The target was the UPF0303 protein BK131_25995 from Paenibacillus.

Target sequence: MTEKLKEMQQEEKDLVFGTFDSETALNLGLHLVEEAKRRSQAVTIDITLKGHRLFLHAMEGTHPDNEDWIRRKNNVVNHFSSSSWHTALRMRSENQTLEQDFSLPASDYVLAGGAFPLILKNEGQVGTITVSGLPDEEDHDLVTTAIRSFLLQQE

Starting minibinder sequence: NKGEMTPAEEREFEEAKERLYRAYEASREARAGGAPNLPEADEEYHQAFNAYHEVEERLASLYRAQHI

The predicted pose of the binder on its target:
Amino acid sequence: MTEKLKEMQQEEKDLVFGTFDSETALNLGLHLVEEAKRRSQAVTIDITLKGHRLFLHAMEGTHPDNEDWIRRKNNVVNHFSSSSWHTALRMRSENQTLEQDFSLPASDYVLAGGAFPLILKNEGQVGTITVSGLPDEEDHDLVTTAIRSFLLQQE
Amino acid sequence: NKGEMTPAEEREFEEAKERLYRAYEASREARAGGAPNLPEADEEYHQAFNAYHEVEERLASLYRAQHI
């Protein structure tokens, strides 16, 4: 657990962007679609920058409920400034819950993987990059893998 | 202490979780192989997902939530 938490903390230091605009969001969103296809997975994808949704795509086989999962995952990322899976694992290791320890209701927050902070090197977190439709660790791995390969292609 | 589930509640939670992951595997395999049962597999996954969610929410409102 402690090593896993350190790895997730490192992800948030590594997976950062220099710049990010609408063109970046479109290209990253399409990159996430292609990665999901390679894995034979279906997800709904949301990329939001400073409250503005720049990309939304529901792959064939997903369900409308996935958008509500995205909303609740994003609320966790926006509150804690960590990925939703990092937050989930950290709270589990500290024996904490959203309701009892933070007064955050389940109607608006969920500890489920798949939401990652959109981080700019010079501004910090400015948005979210999120998928929904898979079990926790699978959603998280899809997002982080896609961001990592996307950033490597830009070097 | 207060967060412990009864044996019946534990069985219910584990059964819902097993159903979810079994449905997930079936849906993924059908998608990978282009199987004609993909729509049925996706529908079962959706139903299993909702069933697991309903159990988790009910148990979390009564007891401290289990981490997996």

All structures and binding effects described here were predicted by computation, and none was measured.

The first step made the replacements R28E and R31M in the binder's first helix and H67Y in its tail. The starting design had no reliable placement on the target, so the old residues' contacts were unknown. The trio likely made the binder looser than the start. The variant could not be placed either, leaving no contacts to explain the result, and it was dropped.

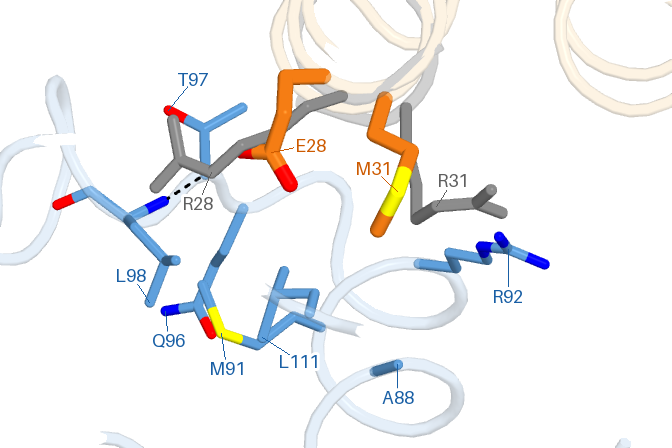
R28E and R31M near target M91, R92 and Q96, with old side chains in gray, new ones in orange and target residues in blue. Dashes in these pictures mark polar contacts in a single prediction; the text goes by what most predictions agree on, which may be fewer bonds.

Step two combined Y24F and R28Y in the first helix with F49E in the second, again with no known contacts for the old residues. In a word, the prediction was worse. The binding mode remained uncertain, no single replacement could be blamed, and the start stayed in place.

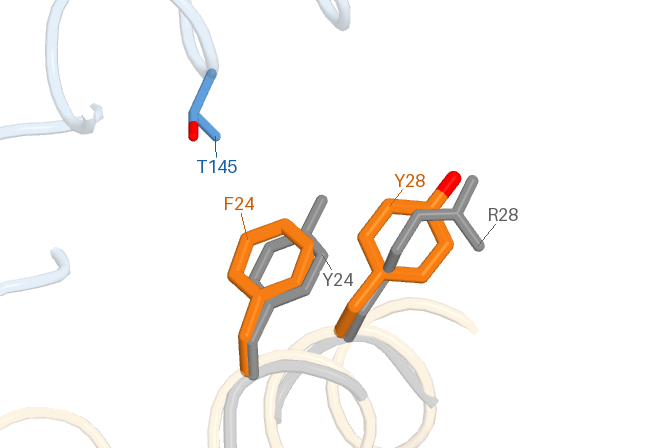
Y24F and R28Y, shown with target T145.

Step three tried Y21R, R28T and F49W on the start, where none of the three positions had a known partner. The modelling flagged an affinity loss. With still no trustworthy complex, the cause was unclear, and the replacements were discarded.

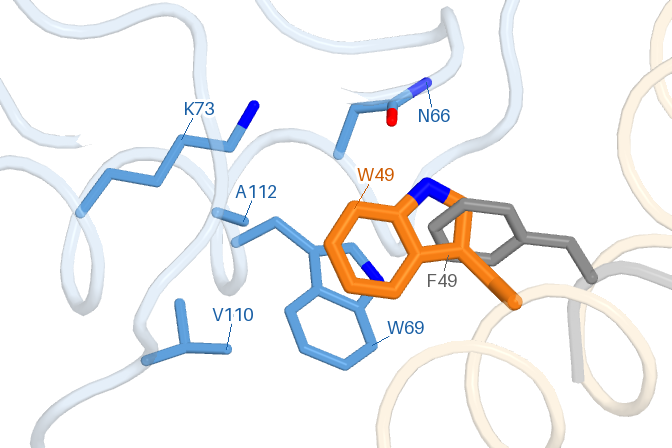
F49W among target N66, W69 and K73.

Step four made Y24F alone, removing the hydroxyl from a first-helix tyrosine whose contacts were unknown. The result was likely a far better binder than the start. A well-defined complex appeared, with binder F24 resting against target L134, P135 and E138. A plain aromatic ring plausibly suited the nonpolar leucine and proline surface, although without a starting pose it was unclear why the hydroxyl mattered in this background. This became the best design so far.

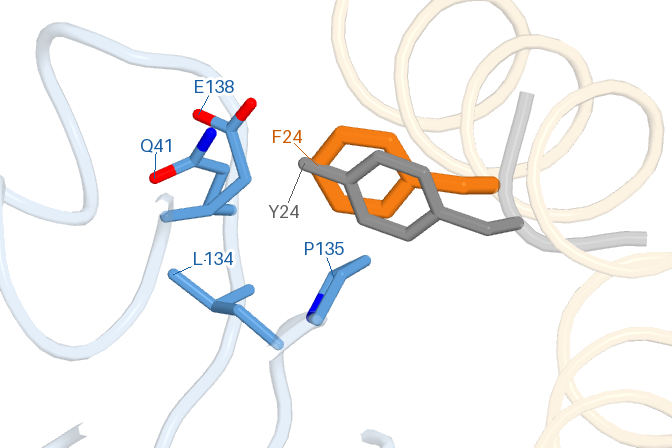
Y24F beside target Q41, L134, P135 and E138.

Step five replaced two binder arginines through R28H and R64K. R28 had leaned on target S40, and R64, in the tail loop, on target N95 and T97. The pair was predicted to be strongly unfavorable for binding and was not kept. The binder no longer had a dependable position. Arginine's reach may have mattered at either site, but the two effects could not be separated.

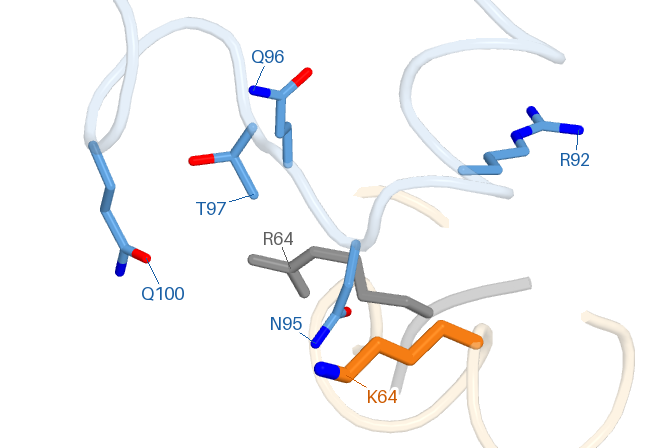
R64K near target N95, T97 and Q100.

Step six made R31S in the first helix, where the arginine had lain against target S40 and Q41 and hydrogen-bonded to the S40 backbone. This likely made the binder much looser than the best design so far. No convincing complex remained. Serine was probably too short to reach that target loop, and R31 was retained.

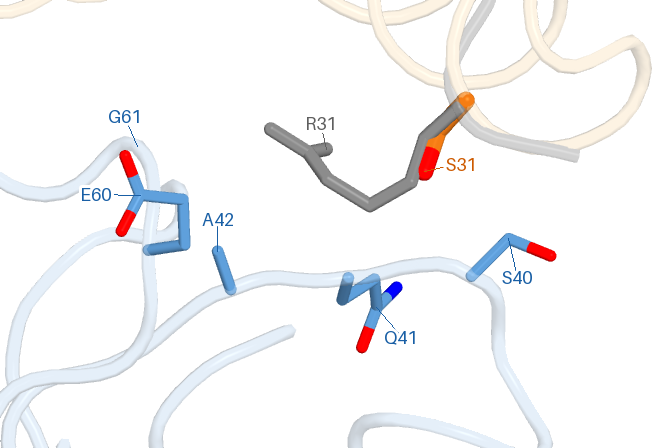
R31S facing target S40, Q41 and A42.

Step seven put Y45V and N50Q into the second helix. Binder Y45 had covered target G133 and P135 and hydrogen-bonded to the G133 backbone, while binder N50 had only grazed target D65 and W69. The computed verdict, in a word, was worse. Binder Q50 kept the same faint contacts and F24 picked up target Q41, but V45 scarcely reached target G133. Losing the tyrosine's ring and hydroxyl seemed the likelier cause, and neither replacement was carried forward.

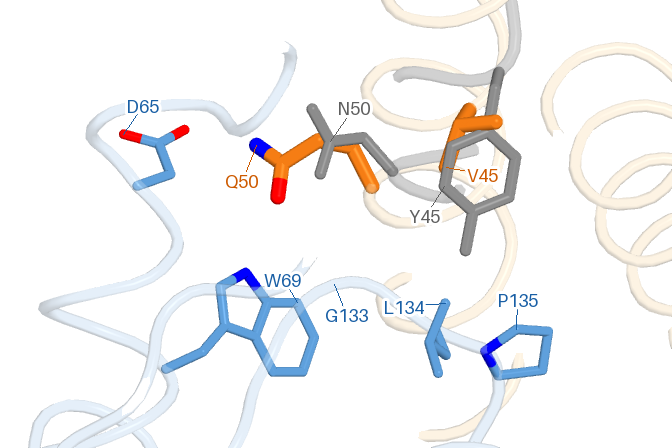
Y45V and N50Q with target D65, W69, G133 and P135.

Step eight paired R31M with S61T. Binder R31 had engaged target S40 and Q41, and binder S61, late in the second helix, had brushed target T97. The prediction flagged a large affinity loss. The variant could not be placed with confidence and was set aside. Together with R31S, this suggested that position 31 needed arginine's polar tip as well as length, though S61T may have contributed.

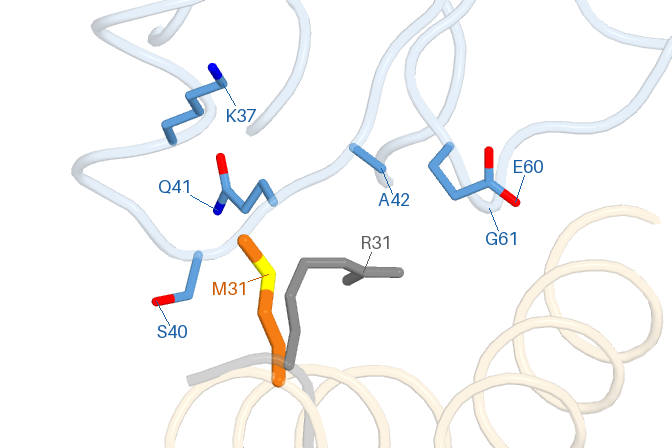
R31M near target S40, Q41 and E60.

Step nine paired L20M with S61Q. Binder L20, in the first helix, had rested on target P135, and binder S61 had brushed target T97. The pair gave what was likely a better binder than the best design so far. M20 stayed on target P135, while Q61 hydrogen-bonded to target E99 and, through its own backbone, to target Q100. Binder H46 also gained a hydrogen bond to target D65. The added polar contacts offered a plausible reason, though neither replacement was tested alone. Both were carried forward.

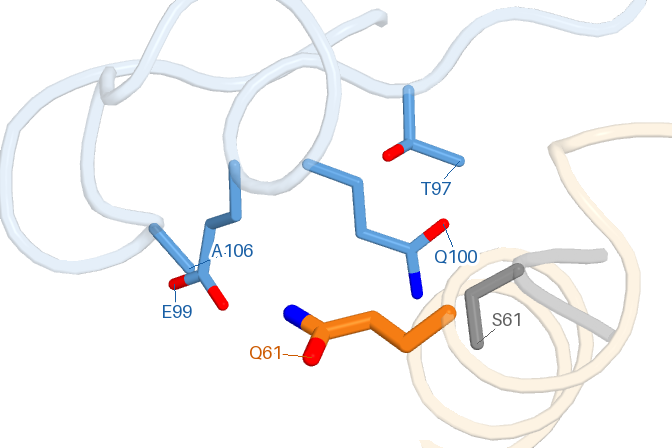
S61Q with target T97, E99 and Q100.

Step ten made R31T, H46N and F49L. Binder R31 had lain against target S40 and Q41. In the second helix, H46 had touched target H63 and bonded to target D65, and F49 had pressed on target W69. The set was computed to be highly unfavorable for binding and was dropped. No reliable pose survived. All three side chains had become smaller, which may have loosened several parts of the interface at once.

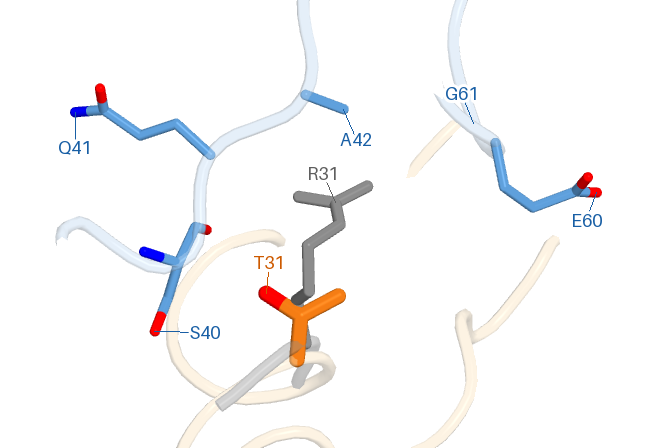
R31T beside target S40, Q41 and A42.

Step eleven combined F24Y with R31D. Binder F24 had sat on target L134, P135 and E138, and binder R31 on target S40 and Q41. Together they likely made the binder far looser than the best design so far. Its placement became uncertain, and the pair was rejected. A short, acidic residue at 31 was a reasonable suspect given R31S, but the restored hydroxyl at 24 could also have played a part.

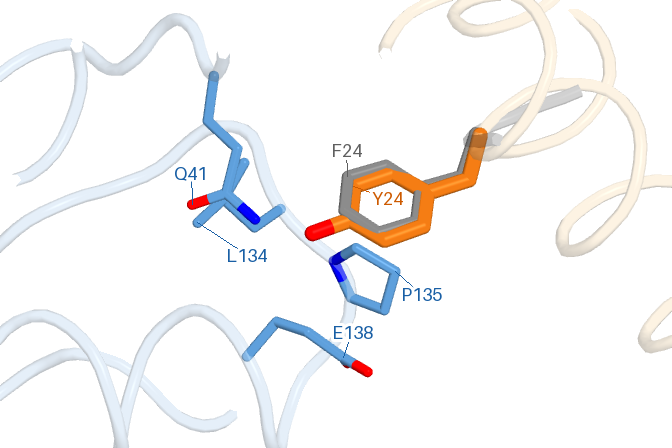
F24Y with target Q41, L134, P135 and E138.

Step twelve introduced H46T, E56D and H67E. Binder H46 had contacted target H63 and D65. Binder E56, in the second helix, had formed a salt bridge with target R92 while lying near the like charge of target D136, and binder H67 had no steady partner. One word summed up the prediction: worse. T46 kept target H63 but lost D65, D56 held no lasting contact, and E67 only skimmed target N95. The shorter side chains at 46 and 56 probably fell short of their polar partners. The set was not kept.

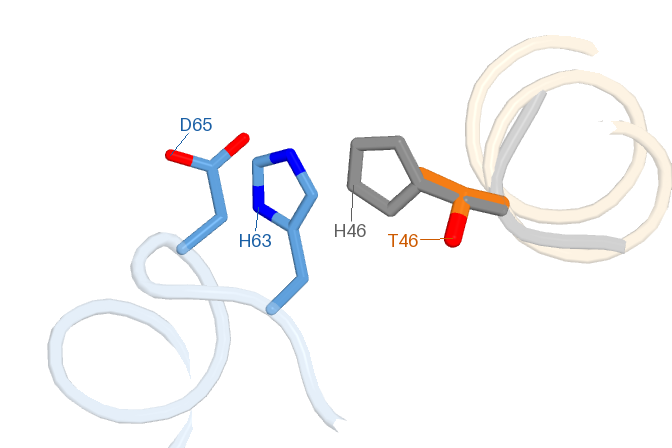
H46T next to target H63 and D65.

Step thirteen made R28E, D42Q and Q61L. Binder R28 had leaned on target S40, D42 in the second helix had lightly touched target G61, and Q61 had bonded to target E99 and Q100. The modelling flagged a steep drop in affinity. The variant had no credible binding mode and was dropped. Reversing the charge at 28 or removing the amide at 61 could each have been responsible.

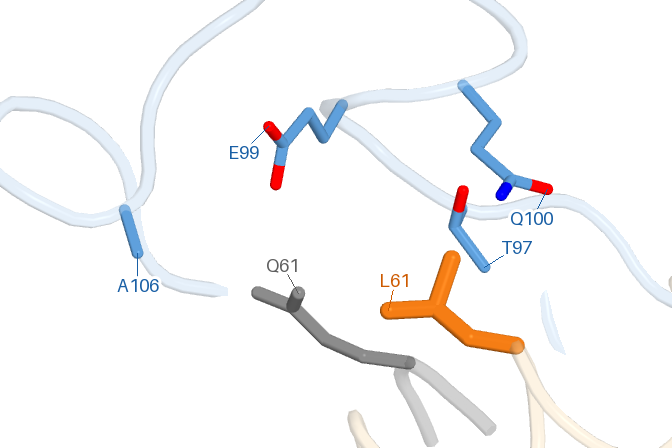
Q61L near target T97, E99 and Q100.

Step fourteen combined F24Y, F49Y and A65W. Binder F24 had sat on target L134, P135 and E138, F49 on target W69, and A65, in the tail loop, on target R92. The outcome was likely a better binder than the best design so far. Y24 kept the ring's contacts and added a hydrogen bond to target Q41, and Y49 stayed on target W69. W65 spread across target R92 and N95, bonding to the target Q96 backbone and, through its own backbone, to N95. Binder R28 also gained a hydrogen bond to the target R39 backbone.

The large tryptophan may have anchored the tail, though no replacement could be credited alone. Tyrosine at 24 was evidently acceptable in this setting, so its effect seemed to depend on the rest of the interface. All three were carried forward.

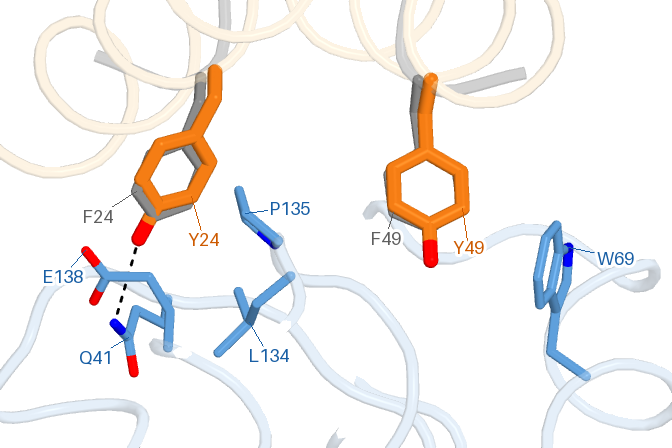
F24Y and F49Y with target Q41, W69, L134 and P135.

Step fifteen made R64Y in the tail loop. The arginine had lain along target N95, hydrogen-bonded to its backbone and to target Q100, and formed a salt bridge with target D101. The replacement was predicted to be unfavorable for binding. Y64 kept only the packing against N95. Binder W65 lost its bond to target Q96, although binder Y45 gained contact with target P135. A neutral ring apparently could not stand in for arginine's polar network, so R64 stayed.

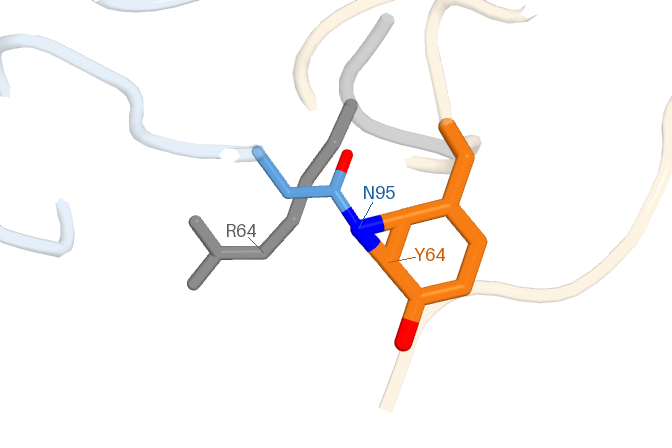
R64Y beside target N95.

Step sixteen tried R64E, reversing the charge of the same arginine that had engaged target N95, Q100 and D101. This likely made the binder looser than the best design so far. E64 still touched target N95 but made none of the polar bonds, and binder Y24 lost contact with target L134. A carboxylate could neither donate those hydrogen bonds nor pair with an aspartate, which probably explained the result. It was not kept.

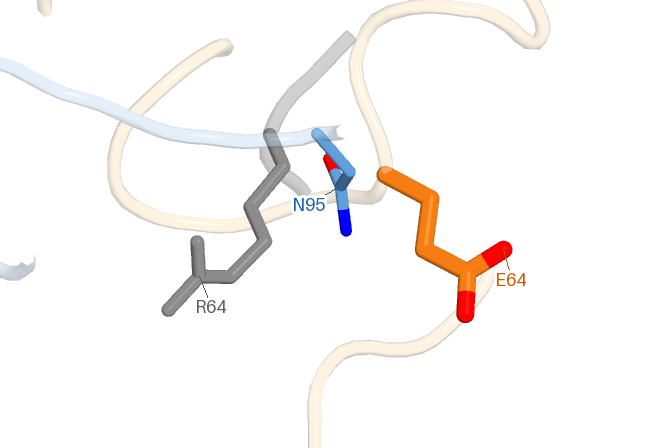
R64E beside target N95.

Step seventeen made R28E, Y49F and R64K. Binder R28 had bonded to the target R39 backbone, Y49 had rested on target W69, and R64 had held target N95, Q100 and D101. In short, the prediction was much worse. The complex could no longer be modelled reliably, and the set was discarded. Since phenylalanine at 49 had served in earlier designs, the two lost arginines were the likelier cause, even though lysine preserved the charge at 64.

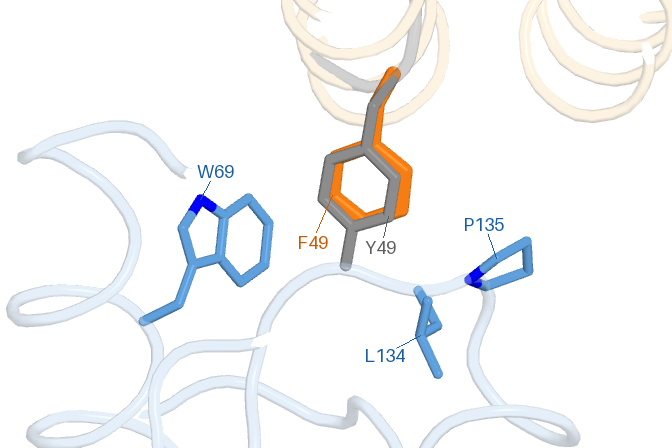
Y49F with target W69, L134 and P135.

Step eighteen changed neighboring tail residues through R64G and W65F. Binder R64 had engaged target N95, Q100 and D101, and binder W65 had engaged target R92, N95 and Q96. The computation flagged a large loss of affinity. No dependable pose remained, and the pair was dropped. Glycine removed a side chain and added flexibility, while phenylalanine lacked tryptophan's hydrogen-bond donor, so together they may have released the tail.

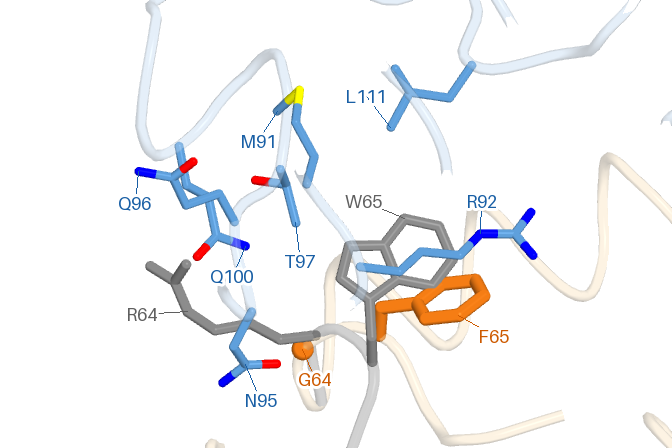
R64G and W65F among target R92, N95, Q96 and Q100.

Step nineteen paired E56T with R64P. Binder E56 had formed a salt bridge with target R92, and binder R64 another with target D101, alongside its bonds to target N95 and Q100. The result was likely a far poorer binder than the best design so far. T56 had no stable partner, P64 only grazed target N95, and binder W65 lost its bond to target Q96. Losing both salt bridges was a plausible cause, perhaps compounded by proline constraining the loop. Neither replacement was kept.

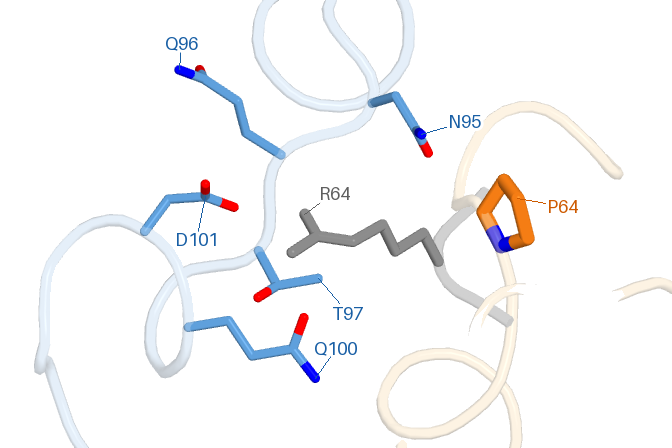
R64P near target N95, Q96, Q100 and D101.

The best design overall came from step fourteen and was predicted to bind far better than the start, with a confidently modelled interface. It carried L20M, F49Y, S61Q and A65W, position 24 having returned to tyrosine.

Final sequence: NKGEMTPAEEREFEEAKERMYRAYEASREARAGGAPNLPEADEEYHQAYNAYHEVEERLAQLYRWQHI

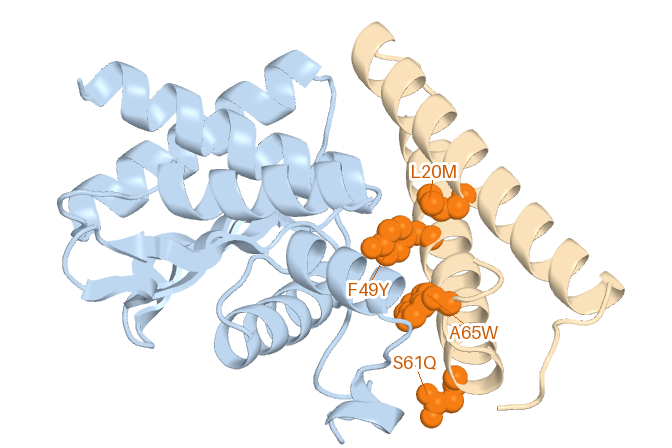
The whole final complex, with the target in pale blue, the binder in pale orange and side chains that differ from the start as orange spheres.

On the binder's first helix, the predictions favored an aromatic ring at 24 over target L134, P135 and E138, with binder M20 and Y21 also covering P135. Phenylalanine at 24 was much preferred in the starting background, whereas tyrosine fitted alongside the later replacements and reached target Q41. Arginines at 28 and 31 suited the target stretch from R39 to Q41.

On the second helix, they favored tyrosine at 45 for the target G133 backbone, histidine at 46 for target H63 and D65, and aromatic rings at 49 and 53 against target W69. Glutamate at 56 had the length to pair with target R92, and glutamine at 61 sat by target E99 and Q100. In the tail, they favored arginine at 64 for target N95, Q100 and D101, and tryptophan at 65 across target R92, N95 and Q96.

The changes to avoid, by these predictions, were replacing the binder's arginines at 28, 31 and 64 and shrinking its side chains at 45, 46, 49, 56 or 65. That evidence was firmest at 31 and 64, where single replacements were tested, and elsewhere rested on replacements made in combination.